The target, a DUF1488 domain-containing protein: MEIIELEPSVSADGRAVIFQLSTRGRDLECAVTREALEQHFWLQRDAGEERVLKTFADGRKRITAVAERKMLARPGEKVLLTIADFAARG

The starting binder, an 88-residue minibinder: SPRRREFRRKLDERAREGRAHLREVKAAGASPDLIQQSEAFLKEVSELQKELDQAEEDEELVQANIEAGIELLKKRARELREEAERER

Here is the predicted structure of the unmutated complex.
């Protein structure tokens, strides 16, 4: 009855967006840093919470794909997406 | 791979269009903010091109990221063109 998918939210310190990844039979709480949104999703510096969440929503498909890749590469670890997770290696 | 070639074609097209747009807005004397946004767009196209070049053919999740990135770039390119029109 009380199975509620978490809506994305900005963390208490304002430095990340917290979201739920539901994939491959798992439900995981994930985060993406504000800095990653600024660098790879064009979030303006000093943007308020509403703009942060809109930027997240616009990029959700890509953010979700990257989060799933990181989850599978690092099983059992908390999934926190940073700038490096959206950059090409090397 | 046909899928890899299609992604590459789309990213190359975004890069060509973005470079042409950047030259146009600079020549028109666009605001520093619009120029910076247009440069940031090209940087992200370049990052996705590099990721595609580094991806192996069977990396399905990397390809999903690139596909989602291409969709996002399409939306962003439209936004930048609309901003440029407002500045004219």
């Amino acid at each position: 009855m009380e199975i509620i998918e978490l809506e994305p939210s900005v963390s208490a310190d304002g430095r990340a967006v917290i979201f739920q990844l539901s994939t491959r039979g798992r439900d995981l709480e994930c985060a993406v840093t504000r800095e990653a949104l600024e660098q790879h999703f064009w979030l303006q510096r000093d943007a308020g919470e509403e703009r942060v969440l809109k930027t997240f929503a616009d990029g959700r498909k890509r953010i979700t794909a990257v989060a799933e890749r990181k989850m599978l590469a690092r099983p059992g670890e908390k999934v926190l997406l940073t700038i490096a997770d959206f950059a090409a290696r090397g | 791979s046909p899928r890899r070639r299609e992604f590459r074609r789309k990213l190359d097209e975004r890069a060509r269009e973005g470079r042409a747009h950047l030259r146009e807005v600079k020549a028109a004397g666009a605001s520093p903010d619009l120029i910076q946004q247009s440069e940031a767009f090209l940087k992200e196209v370049s990052e996705l091109q590099k990721e595609l070049d580094q991806a192996e053919e069977d990396e399905e999740l990397v390809q999903a990221n690139i596909e989602a990135g291409i969709e996002l770039l399409k939306k962003r390119a439209r936004e930048l063109r609309e901003e440029a029109e407002r500045e004219r």

The site on the target combines a basic helical surface (Lys61, Arg62, Arg69), an aromatic patch (His40, Phe41, Trp42) and a loop near the C-terminus (Ala87, Ala88, Arg89). Helix 2 of the starting binder reaches from the aromatic patch to that loop, while helix 3 lies along the basic surface and also meets Trp42. All structures and binding changes here are computed by a structure prediction model, not measured. Each design makes a replacement in the parent sequence, the best one found up to that point.

The first design is N65E, in helix 3. The binder's Asn65 hydrogen-bonds to the target's Arg62 and rests against Val66. Checked in silico, the replacement looks like an upgrade. Glu65 keeps the Val66 contact and forms a salt bridge with target Arg69, so a negative charge probably suits this basic surface. N65E is carried forward.

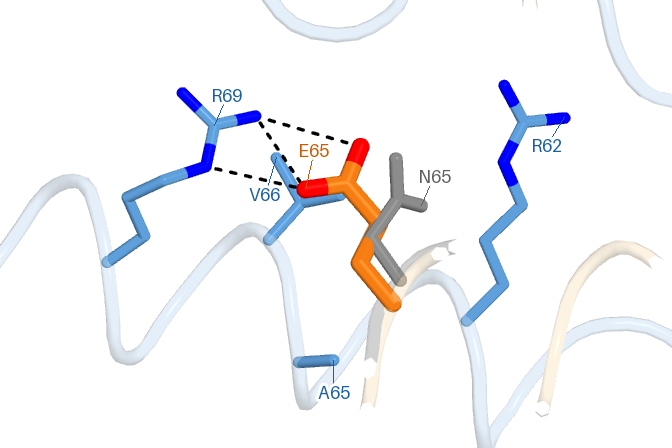
N65E beside target Arg62, Val66 and Arg69, with the old side chain in gray, the new one in orange and the target's residues in blue. Dashes in these pictures mark polar contacts in a single prediction; the text counts only contacts that most of the models share.

E44Q alters a helix 2 glutamate that lies against the target's His40 and Trp42, hydrogen-bonds to His40 and pairs with Arg62. Its predicted effect is to reduce binding. Gln44 keeps the His40 and Trp42 contacts and adds a hydrogen bond to the backbone of target Gln39, but cannot form the salt bridge. Although the binder's Glu51 and Glu65 pick up Arg62, the charge at position 44 seems to be worth more, and Glu44 stays.

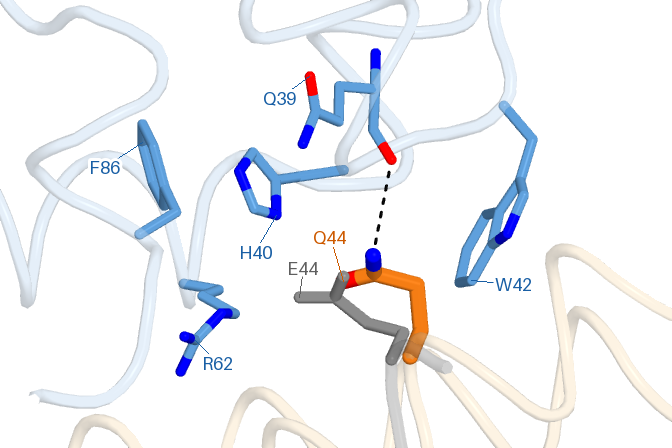
E44Q with target Gln39, His40, Trp42 and Arg62.

R76K exchanges one basic residue for another in helix 3, where Arg76 leans on the target's Trp42. The prediction is that it strengthens binding. Lys76 still meets Trp42, and the binder's Gln37 and Ala40 now join it, Gln37 with a backbone hydrogen bond. Meanwhile binder Leu73, Glu44 and Leu61 lose their respective contacts with target Trp42, Arg62 and Arg69. The slimmer lysine may let helix 2 settle around the tryptophan, outweighing those losses. R76K joins the parent sequence.

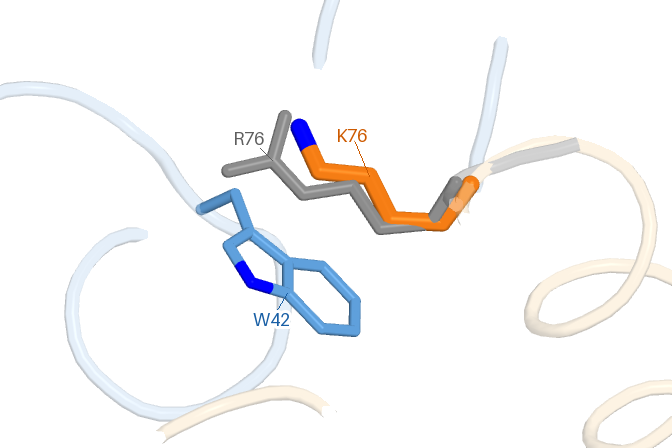
R76K next to target Trp42.

L61V shortens a helix 3 side chain that touches the target's Glu68 and Leu72. The variant's affinity is estimated to be close to that of the parent sequence. Val61 contacts target Arg69 instead, and the binder's own Leu72 comes away from target Trp42. A smaller nonpolar residue appears to be tolerated without advantage, so Leu61 remains.

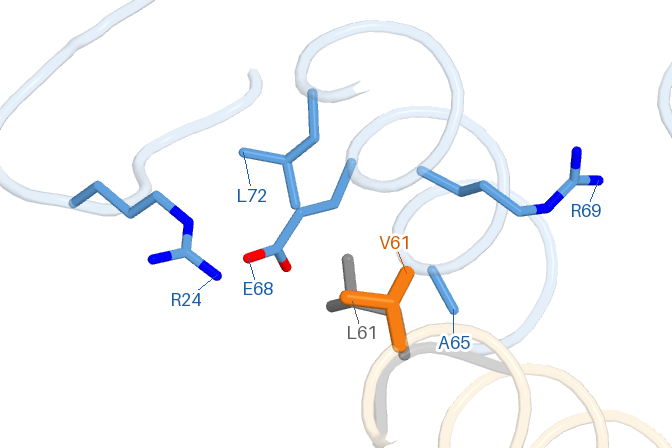
L61V among target Glu68, Arg69 and Leu72.

E51I puts a nonpolar residue in helix 2, where Glu51 at this stage forms a salt bridge with the target's Arg62. The replacement is expected to improve binding. Ile51 sits against Ala87 and Ala88 of the target loop, and binder Glu47 also reaches Ala87. The binder's Glu44 regains target Arg62 and its Leu61 regains Arg69, while its Glu65 gives up some contacts along the basic helix. The likely gain is a hydrophobic fit to the alanines, perhaps helped by freeing Arg62 for Glu44. E51I is carried forward.

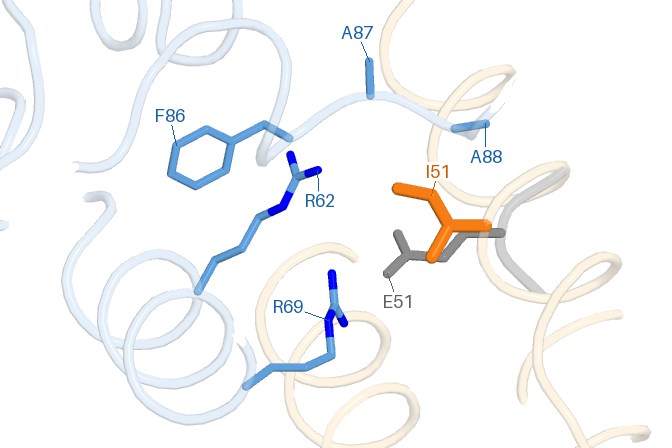
E51I with target Arg62, Phe86, Ala87 and Ala88.

L61K places a positive charge where the binder's Leu61 now lies against target Glu68 and Arg69. If it is introduced, binding is predicted to weaken greatly. The model can no longer place the binder with confidence, so there are no new contacts to interpret. Since valine is tolerated here, the trouble may be a positive charge in a nonpolar contact beside Arg69. The parent sequence keeps Leu61.

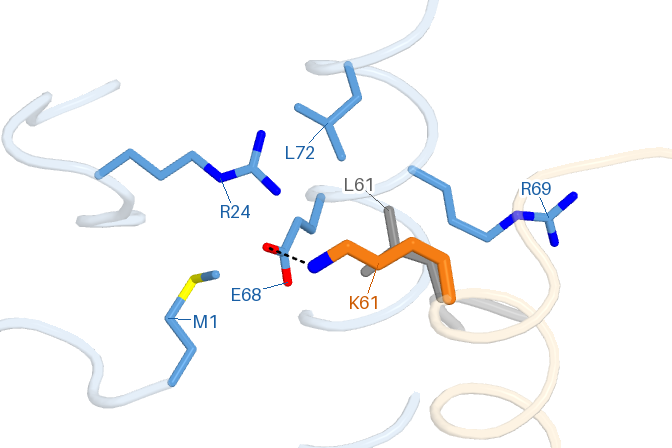
L61K with target Arg24, Glu68, Arg69 and Leu72.

K43S trims a helix 2 lysine that only grazes the target's Gln39. Tested computationally, it appears to make no real difference. Ser43 has no consistent partner on the target, which suggests that this position contributes little. The replacement is not adopted.

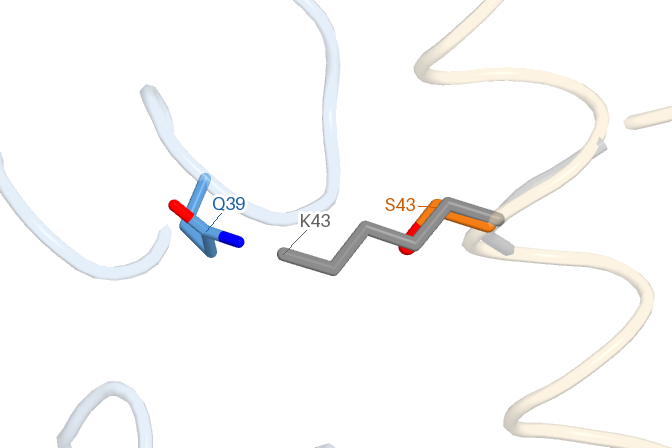
K43S near target Gln39.

E65N restores the original helix 3 residue. In the parent sequence, Glu65 touches target Val66 and forms salt bridges with Arg62 and Arg69. What the reversal does, in the model, is leave binding about as it was. Asn65 again hydrogen-bonds to Arg62 and touches Val66, while the binder's Glu59 takes up a salt bridge with Arg69. That compensation may explain why a charge that helped earlier is dispensable in this background. With nothing gained, Glu65 stays.

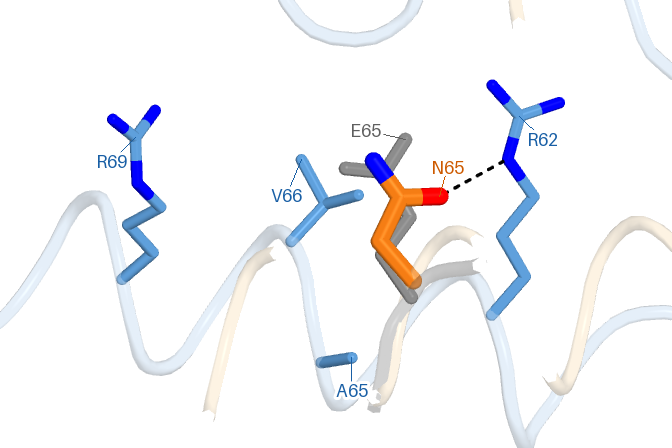
E65N beside target Arg62, Val66 and Arg69.

I51L substitutes an isomer for the binder's Ile51, which rests on target Ala87 and Ala88. The calculation suggests that it weakens binding. Leu51 only brushes Ala88, and binder Val62, Glu65 and Leu72 lose packing against the target's basic helix. Binder Glu79 also comes close to the like-charged target Asp58. Hydrophobicity alone seems insufficient: isoleucine branches nearer the backbone, which probably puts its bulk where the loop can reach it. Ile51 is retained.

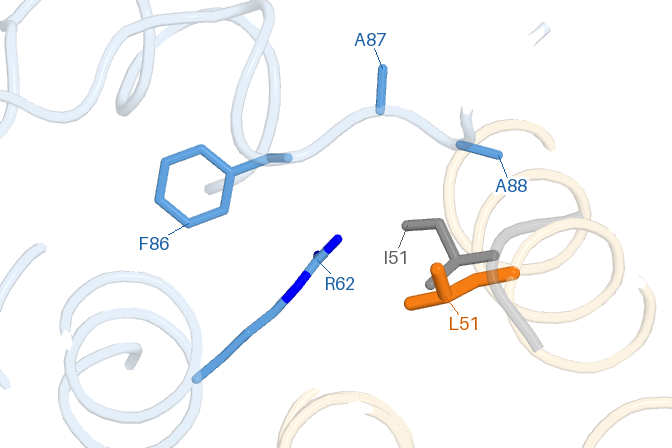
I51L with target Phe86, Ala87 and Ala88.

A40M lengthens a helix 2 residue that contacts the target's Trp42. The estimated affinity is similar to that of the parent sequence. Met40 keeps Trp42 and extends to target Gln39, but this extra contact with a polar residue apparently adds little. Ala40 stays.

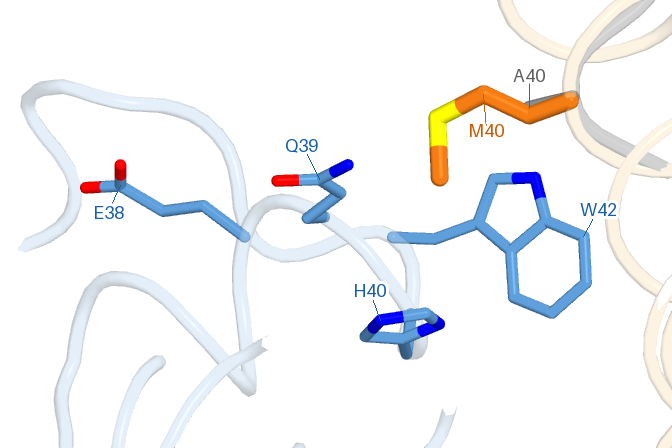
A40M beside target Gln39, His40 and Trp42.

E47T replaces a helix 2 glutamate that touches target Ala87 and hydrogen-bonds to the backbone of Ala88. It is expected to leave binding essentially as is. Thr47 keeps the Ala87 contact without the hydrogen bond, so that bond is probably not essential. The parent sequence is unchanged.

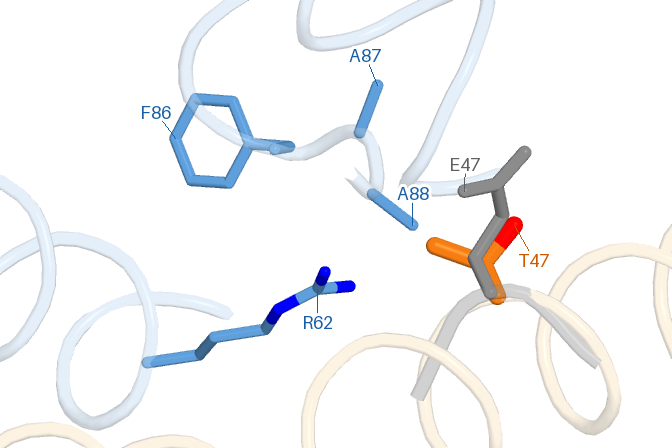
E47T with target Phe86, Ala87 and Ala88.

E59D shortens an acidic residue in a binder loop, in only marginal contact with target Arg69. With this replacement, modelled binding stays about the same. Asp59 makes no lasting contact with the target, and there was presumably little to lose while binder Glu65 engages Arg69. Glu59 remains.

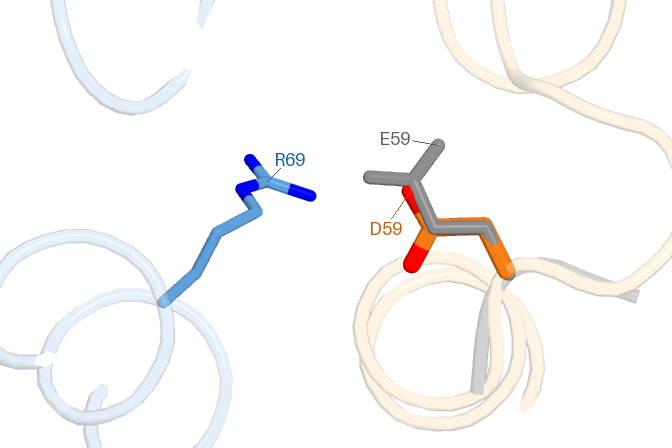
E59D near target Arg69.

K50R changes the helix 2 lysine that lies against the target's Ala88. Examined in silico, it looks like an even trade. Arg50 makes the same contact, and binder Leu48 now touches target Arg62. Either long basic side chain seems able to cover the alanine, and Lys50 is kept.

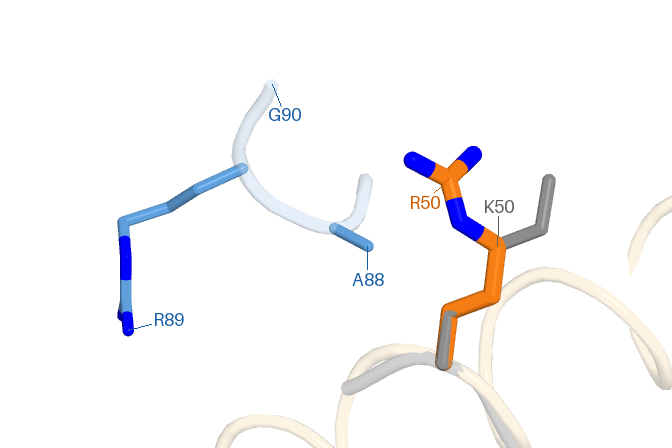
K50R alongside target Ala88, Arg89 and Gly90.

E71W puts a large aromatic residue in helix 3, in place of a glutamate paired with target Lys61. Its computed effect is to leave binding roughly where it was. Trp71 merely skims target Asp58 and Lys61. The lost salt bridge may be worth little, as is common for ion pairs exposed to water, and the ring finds no close fit. Glu71 stays.

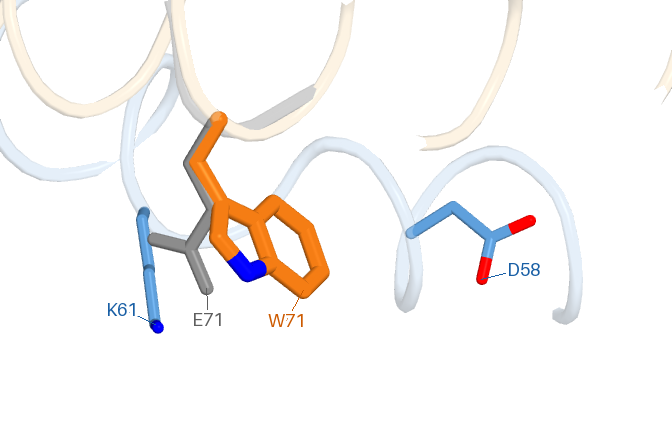
E71W with target Asp58 and Lys61.

L73W enlarges a helix 3 residue that is just within reach of the target's Trp42. The prediction is that it weakens binding. Trp73 finds no stable contact with the target, and the binder's Gln37 and Ala40 both lose Trp42. New contacts from binder Leu72 to Trp42 and from binder Gln54 to target Ala88 do not make up the difference. The added bulk probably disturbs the arrangement of helix 2 that appeared with R76K. Leu73 is retained.

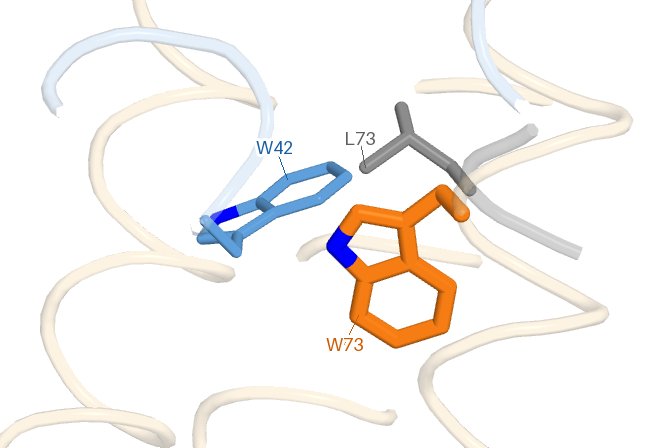
L73W near target Trp42.

Q37K alters the helix 2 glutamine that rests on target Trp42 and makes a backbone hydrogen bond to it. This variant's affinity is estimated to be near that of the parent sequence. Lys37 preserves both interactions, and binder Leu73 moves into contact with Trp42. The position probably works through its backbone and the nonpolar stem of its side chain, which both residues supply. Gln37 remains.

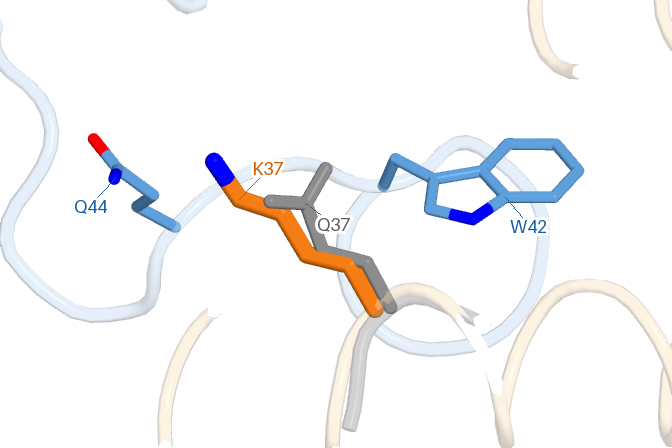
Q37K with target Trp42 and Gln44.

F41V removes an aromatic ring from helix 2, where the binder's Phe41 touches the target's Trp42. Binding is expected to change little. Val41 still reaches Trp42, and the binder's Leu72 and Leu73 close in on it, perhaps making up for the lost bulk. The replacement is not carried forward.

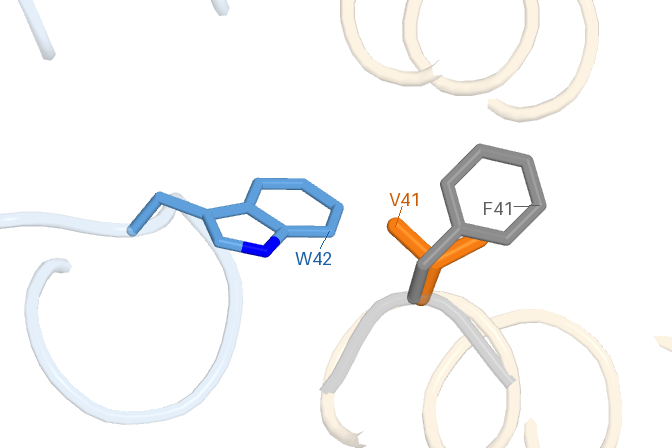
F41V next to target Trp42.

The best design overall is E51I+N65E+R76K, which has a confidently modelled interface and is predicted to bind far better than the starting binder. Its sequence is: SPRRREFRRKLDERAREGRAHLREVKAAGASPDLIQQSEAFLKEVSELQKILDQAEEDEELVQAEIEAGIELLKKKARELREEAERER

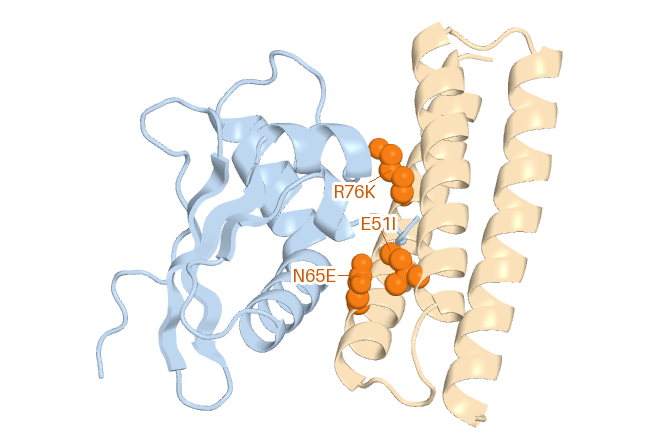
The whole final complex, with the target in pale blue, the binder in pale orange and the side chains of E51I+N65E+R76K as orange spheres.

The predictions favor a binder that surrounds the target's Trp42, using positions 37, 40, 41 and 44 of helix 2 and lysine in preference to arginine at position 76. The overall arrangement seems to matter more than the exact side chains at 37, 40 and 41, each of which accepts a replacement. Against the target's Ala87 and Ala88, the favored residue at binder position 51 is the nonpolar, beta-branched isoleucine, ahead of both glutamate and leucine.

Along the basic surface, the predictions favor glutamate at binder position 44, where it can engage both His40 and Arg62 of the target, and a nonpolar leucine or valine at position 61. Glutamate suits position 65, although asparagine does about as well in the final background. The replacements tried at binder positions 43, 47, 50, 59 and 71 make little predicted difference. The changes to avoid are neutralizing Glu44, crowding position 73 with tryptophan and, above all, placing lysine at position 61 beside the target's Arg69.